Shaping a minibinder for a PD-(D/E)XK endonuclease-like protein

We start with an 80-residue minibinder that lays its strands and loops against a PD-(D/E)XK endonuclease-like domain-containing protein from Moraxellaceae. Every structure and binding effect here is a computed prediction, with nothing measured.

The target: MNAYVNPTRIIPIRASSLSDLFDCPARWEAKNLLNKRNPAGARTRLGTAIHEAVTQWDHLNLIGEEVSLEECEEILHHQIWQPNEEVDWSDLDQNSAESIGQSLMHKYITHIAPTQKFIGVEVRCESLILADLGIELTGTIDRIYENEDGELGISDIKTGKAAVGSDGVVKTVGHAPQMGIYTVLAAHALQEPVTAPARIYGLTTGKTDKGQHVGIGEIESPAEVLLGTEEDPGLLHHAAKIIKHGTFYGNSKSMLCNEKFCPAYATCKFRK

The starting binder: MLSPAFRRRARRVAAELRPKLVAYMRERGAPEEHVEAVRRARVLASPEGLYVWLAEDGRALGIVLYKDGRARRRIIVARR

Co-folded model of the target and the binder:
Amino acid sequence: MNAYVNPTRIIPIRASSLSDLFDCPARWEAKNLLNKRNPAGARTRLGTAIHEAVTQWDHLNLIGEEVSLEECEEILHHQIWQPNEEVDWSDLDQNSAESIGQSLMHKYITHIAPTQKFIGVEVRCESLILADLGIELTGTIDRIYENEDGELGISDIKTGKAAVGSDGVVKTVGHAPQMGIYTVLAAHALQEPVTAPARIYGLTTGKTDKGQHVGIGEIESPAEVLLGTEEDPGLLHHAAKIIKHGTFYGNSKSMLCNEKFCPAYATCKFRK
Amino acid sequence: MLSPAFRRRARRVAAELRPKLVAYMRERGAPEEHVEAVRRARVLASPEGLYVWLAEDGRALGIVLYKDGRARRRIIVARR
Repeated sequence: MNAYVNPTRIIPIRASSLSDLFDCPARWEAKNLLNKRNPAGARTRLGTAIHEAVTQWDHLNLIGEEVSLEECEEILHHQIWQPNEEVDWSDLDQNSAESIGQSLMHKYITHIAPTQKFIGVEVRCESLILADLGIELTGTIDRIYENEDGELGISDIKTGKAAVGSDGVVKTVGHAPQMGIYTVLAAHALQEPVTAPARIYGLTTGKTDKGQHVGIGEIESPAEVLLGTEEDPGLLHHAAKIIKHGTFYGNSKSMLCNEKFCPAYATCKFRK
Repeated sequence: MLSPAFRRRARRVAAELRPKLVAYMRERGAPEEHVEAVRRARVLASPEGLYVWLAEDGRALGIVLYKDGRARRRIIVARR
């Protein structure tokens, strides 16, 4: 057995879960290694519903098939009213969620989609085992876009109350590590260089029309913070150290350190 | 489209990086067949300095981050 090609333990890291590991390793372990789950938050379900609805729009346009707004609205409705998971609607009822979702779906379709040239929608990437790190990177990329110069980039849909700031600027801070993982996975998956900036499509889920707006942000060189240098390690190497050490400490200062969002909350010794 | 000047620079950088990646793989105990695959590998380069090394069958072999005139990070991608 060659130890280099078969390390003693390989831990999968989905691109979308990396930030959770750094926010609270104990919560990350509970969710990703122990498979514990709480009901989804209402806004999380809303984000999924919007994502599914606009994905239908973009996918059918990509393959040259007819798509109607009503078809996308039906998907959004189904995702809100018949979710495939338990959802806690206490903070945002289903009627309000659907109204917000329809508004943002329409704004995405009107203001974002027509400005983009997508060449891939929901691109499931072959995983990469990083032998040095004991990590397997996995992910599904929301969109692959082509810019006016023919360069390929990845883009990702982000929903939430603060996805676009009050100044109209899309929040990009904190997203570079996830986008870096997608950039690495995309080059291999597409067999093409990924050289355009990563794009964030921000969709703000405010309760009123004024708070329901969309925008595009860009992240240059997202892989830098992820990979770092051999002298000054990046976040991926720090993630590997936490995982290899195997001691998943808790962060009681996390905004998600509560019974609603942390499935380990009741038994966690760090929640003081 | 990437410029001809960038593509020429990327080819020169890839030629510089290939032996450094090979040396790194040997230092880490990579099998000789992996090393030989890197010698023949196709390279995908980006202006941000991400160099992804692909075997003839398309599988990823390694990743190098090149910036400020040097290989800042080298990573081996396992085959199994």

The binder's fourth strand and the loop after it run along the target, making backbone hydrogen bonds from R72, I76 and A78 to target E230, A131 and I129. Binder L44, L54 and A60 gather around the target stretch from A187 to P193, while binder Y24 meets target D132. Each step makes replacements in the binder and is compared with the parent, the best design so far.

We begin with L54A, which is predicted to bind much more weakly. In the parent, this second-strand leucine rests against target Q191. With alanine, no reliable bound arrangement emerges. The leucine's bulk may support that contact, the binder's own fold, or both.

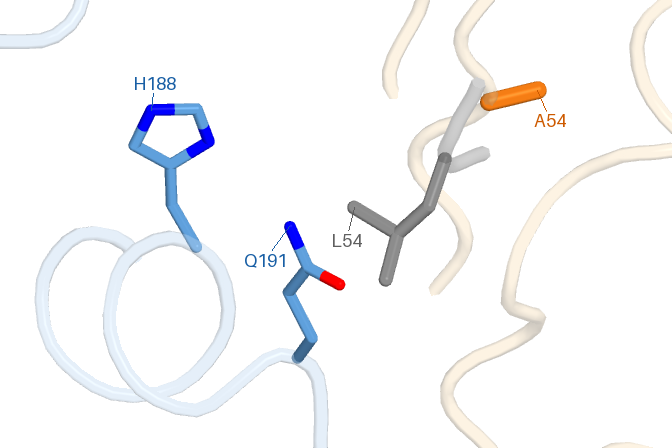
L54A near target H188 and Q191, with the old side chain in gray, the new one in orange and target residues in blue. Only one of the repeated predictions is pictured each time, with dashes for its possible hydrogen bonds; a bond that most other predictions lack is treated as absent in the text.

L54I + I76Q is also predicted to bind far more weakly, again without a dependable pose. Isoleucine keeps leucine's size but branches closer to the backbone. Glutamine puts a polar group on the fourth strand, where I76 lay against target Y4, A131 and D132. Either could be responsible.

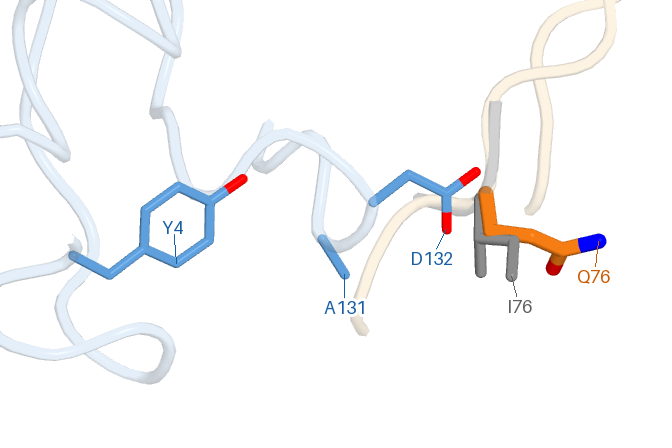
I76Q with target Y4, A131 and D132.

Next comes R28L + A55D, and predicted binding is tighter. In the first helix, R28 only grazed target Y4 and D132, and leucine grazes these and N2. Loop position 55 has no lasting target contact before or after, and binder R70 loses its salt bridge to target E231. The contacts do not explain the gain, but this pair becomes the parent.

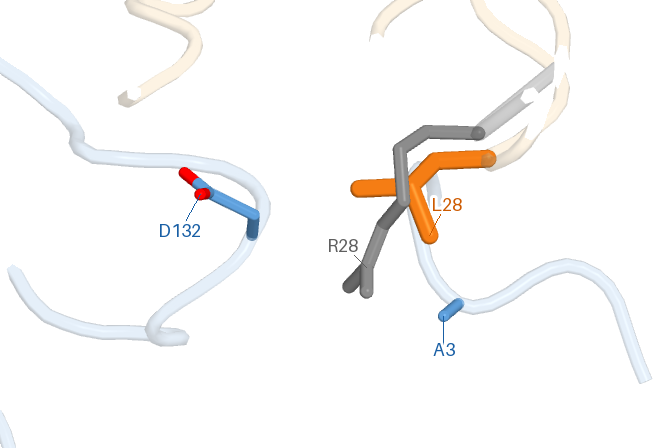
R28L beside target A3 and D132.

With R7E + L28R, the design is predicted to bind about as tightly as the parent. Position 7, in the first helix, stays clear of the target, and the restored arginine just brushes target Y4. Binder E48 gains contact with target A223, while I76 loses Y4. Leucine at 28 therefore seems dispensable, unless R7E offsets its removal. We keep the parent.

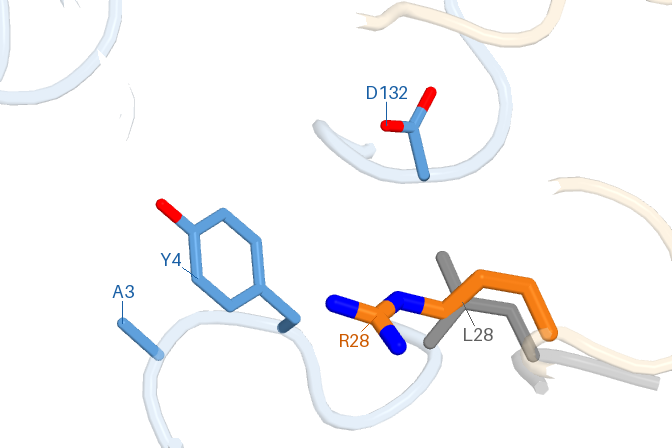
L28R beside target A3, Y4 and D132.

R73W + A78G is expected to bind much more weakly. The parent's R73, on the fourth strand, hydrogen-bonds to the backbone of target L227 and leans on L227 and T229. Tryptophan merely skims G228. Glycine at 78 gives up the backbone bond to target I129 and most of that contact. Binder R72 and R74 also lose their hydrogen bonds to target E230, so the strand appears to loosen at both ends.

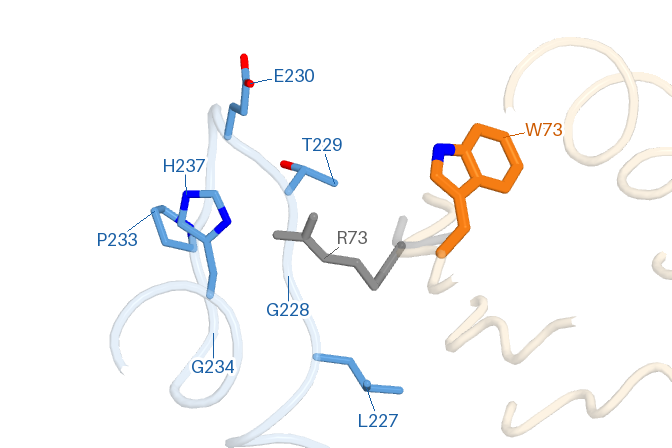
R73W by the target segment from L227 to E230.

For P31M + A78N, the prediction is far weaker binding. In its loop, M31 keeps proline's contact with target Y4 and adds a backbone hydrogen bond to it. N78 retains the bond to target I129, reaches A3, Y4 and A131, and bonds to the backbone of Y4 and V5. These richer contacts do not account for the result. Losing proline's rigidity or partly burying a polar amide may cost more than they return.

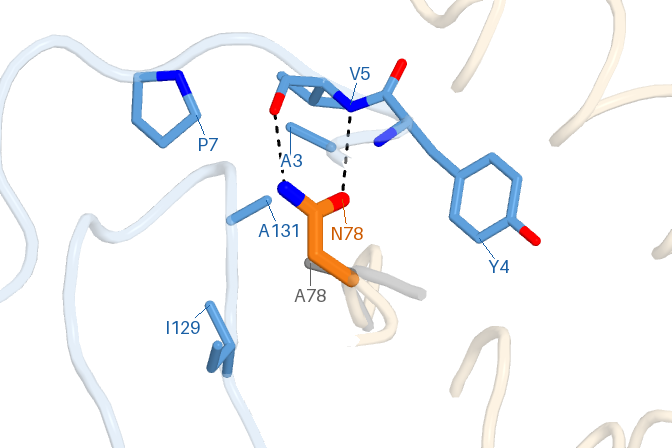
A78N among target A3, Y4, V5, I129 and A131.

The step R42Q + R73Q is predicted to bind much more weakly too. On the first strand, R42 hydrogen-bonded to target Q191, and the shorter glutamine makes no stable contact. Q73 keeps the bond to target L227 but trades T229 for G228. Binder G58 loses its backbone bond to target H188, and R74 its backbone bond to E230. That last loss also accompanied R73W, suggesting that arginine at 73 helps seat the strand.

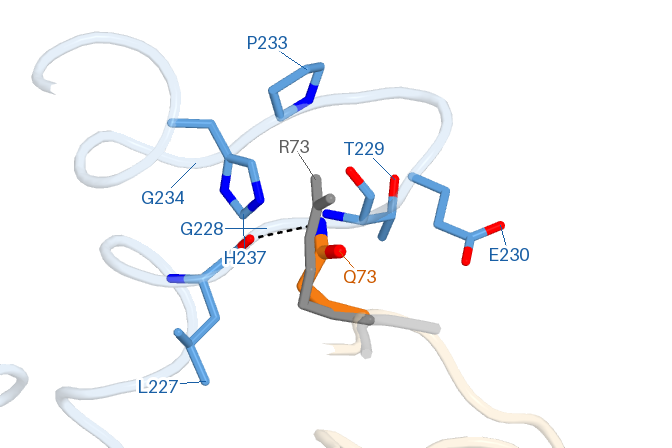
R73Q with target L227, G228, T229 and E230.

L44V, on its own, is predicted to bind more weakly. This first-strand leucine spans target A187, Q191, E192 and P193, whereas valine reaches only P193. Binder V52 picks up A187 and R59 forms a salt bridge with target E126, but these apparently do not compensate. The patch seems to need leucine's reach as well as its hydrophobicity.

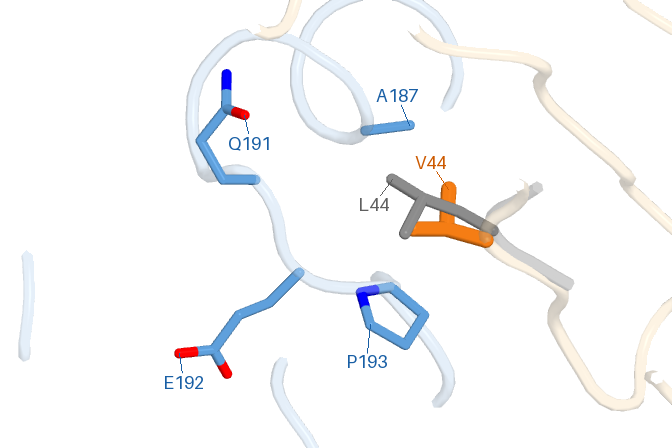
L44V facing target A187, Q191, E192 and P193.

With A60H, predicted binding is far weaker. The loop alanine sits against target H188 and hydrogen-bonds to it through the backbone. The histidine variant has no trustworthy placement on the target. Perhaps a rigid, polar ring is hard to fit so close to that helix.

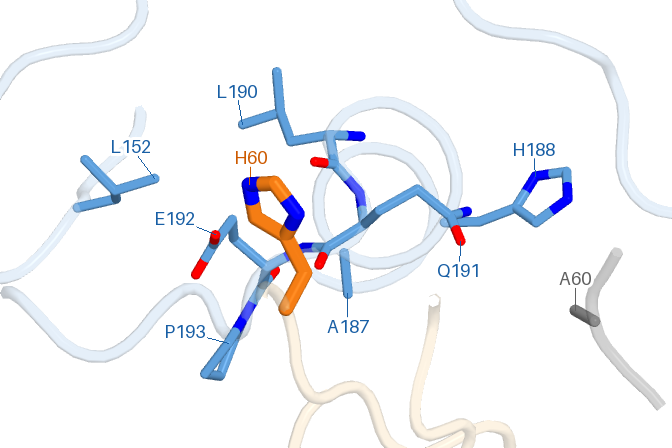
A60H, with the variant overlaid on the parent's pose, near target A187, H188 and Q191.

L2Y + Y24I is likewise expected to bind much more weakly. Near the binder's N-terminus, Y2 keeps leucine's contacts with target P193 and T195 and adds a hydrogen bond to T195, but neighboring M1 loses its backbone bond to target D149. In the first helix, Y24 touched and hydrogen-bonded to target D132, and isoleucine does neither. Losing this partner for the aspartate is a plausible cost, though we cannot separate the replacements.

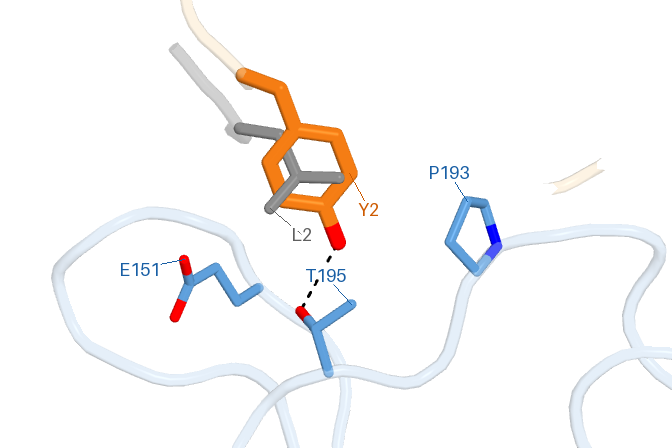
L2Y near target E151, P193 and T195.

Now take V52I + D68G, which is predicted to bind more tightly. On the second strand, valine scarcely reached target A187, while the longer isoleucine settles against V184, a suitably nonpolar partner. Loop position 68 stays off the target, although glycine could ease the turn there. Binder R70 regains its salt bridge with target E231, and R73 loses its bond to L227. Neither replacement can take sole credit, and both go into the new parent.

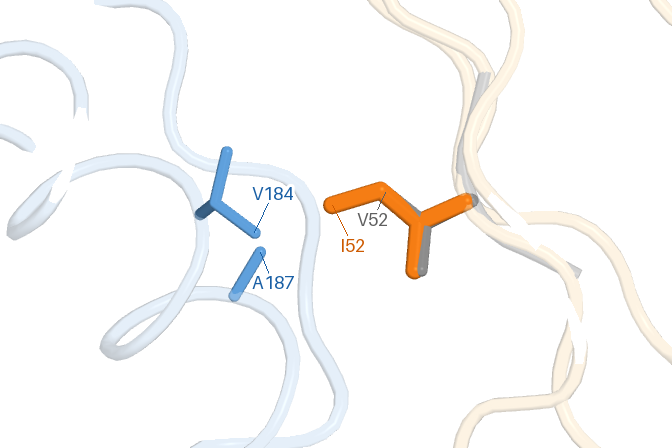
V52I next to target V184 and A187.

A37K + A78R is predicted to bind far more weakly. Position 37, in the second helix, has no persistent target contact in either form. R78 keeps alanine's contacts with target Y4, I129 and A131, including the backbone bond to I129. Elsewhere, binder L28 slips off target Y4, and L44 off A187 and P193. The arginine may nudge the whole binder out of place, although the lysine could contribute.

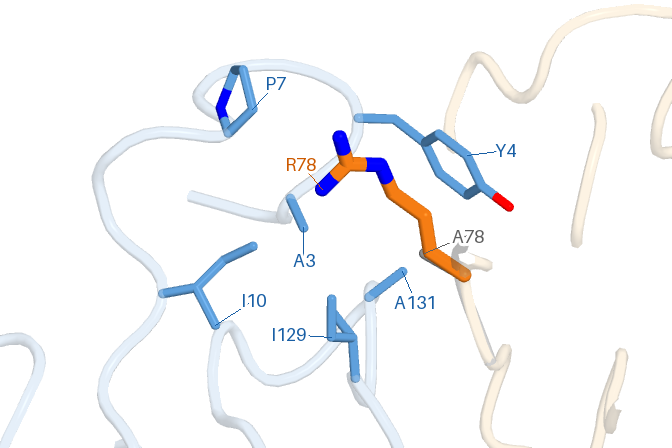
A78R among target Y4, I129 and A131.

Y24M + V77M also gives much weaker predicted binding. M24 still touches target D132 but lacks tyrosine's hydroxyl and loses the hydrogen bond. On the fourth strand, V77 nestled against target L128, and methionine shifts to I129. Binder L65 gains target E224, but L44 loses A187, I52 loses V184 and R73 loses T229. Both designs lacking Y24 fare poorly, though each carries another replacement.

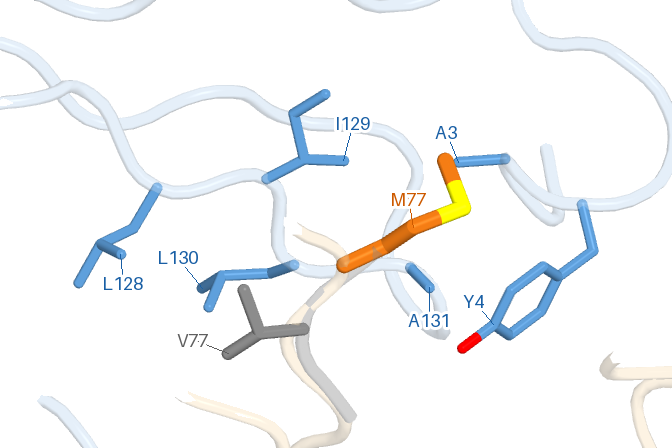
V77M alongside target L128, I129 and L130.

We return to position 60 with A60M, and the design is predicted to bind more tightly. Methionine preserves the contact and backbone bond with target H188 and extends to L128 and V184, while binder I52 gives up V184. So size alone is unlikely to explain the histidine result. A flexible, nonpolar chain can probably bend into a hydrophobic space that the ring cannot use. A60M joins the parent.

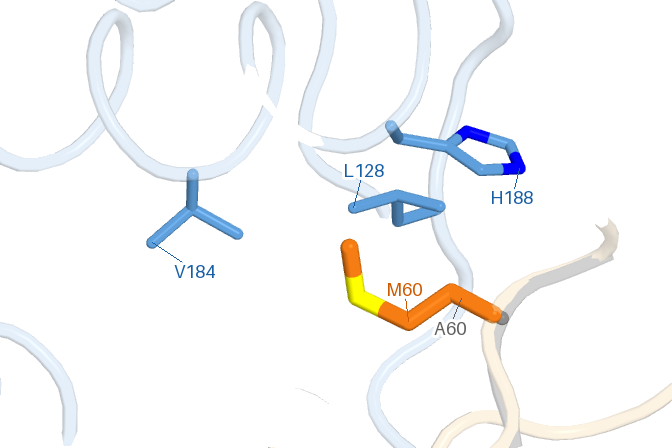
A60M with target L128, V184 and H188.

P47Q is predicted to bind more weakly. The loop proline lies against target T195, while glutamine makes only glancing contact with T195 and E151. Proline probably supplies both a compact contact surface and a well-defined turn, so it stays.

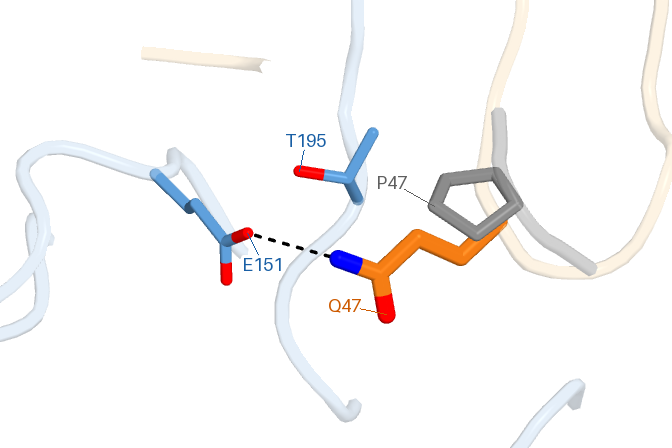
P47Q near target E151 and T195.

The best design overall carries R28L + A55D + V52I + D68G + A60M. It is predicted to bind much more tightly than the starting design, and its interface is modelled with confidence.

Its sequence: MLSPAFRRRARRVAAELRPKLVAYMRELGAPEEHVEAVRRARVLASPEGLYIWLDEDGRMLGIVLYKGGRARRRIIVARR

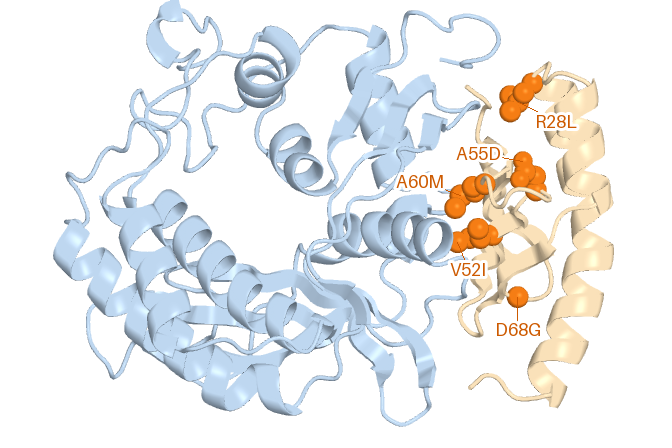
The final complex, with the target in pale blue, the binder in pale orange and the side chains that differ from the start as orange spheres.

So what does this target want? The predictions favor a binder strand held by backbone hydrogen bonds to target E230, A131 and I129. Along it, they favor keeping R73 by target L227 and T229, nonpolar I76 and V77, and alanine at 78, though these positions were only changed in pairs. Around target L128, V184 and the stretch from A187 to P193, they favor well-fitted nonpolar side chains: leucine at binder 44 and 54, and methionine at 60. Binder P47 suits target T195, and, less certainly, Y24 and R42 serve as hydrogen-bond partners for target D132 and Q191.

They argue against shortening the leucines at 44 and 54, placing histidine at 60 or swapping P47 for glutamine, and more tentatively against glycine or larger polar residues at 78. Extra hydrogen bonds alone do not ensure tighter predicted binding. The clearest gain comes from filling nearby hydrophobic space while keeping the backbone bond already there.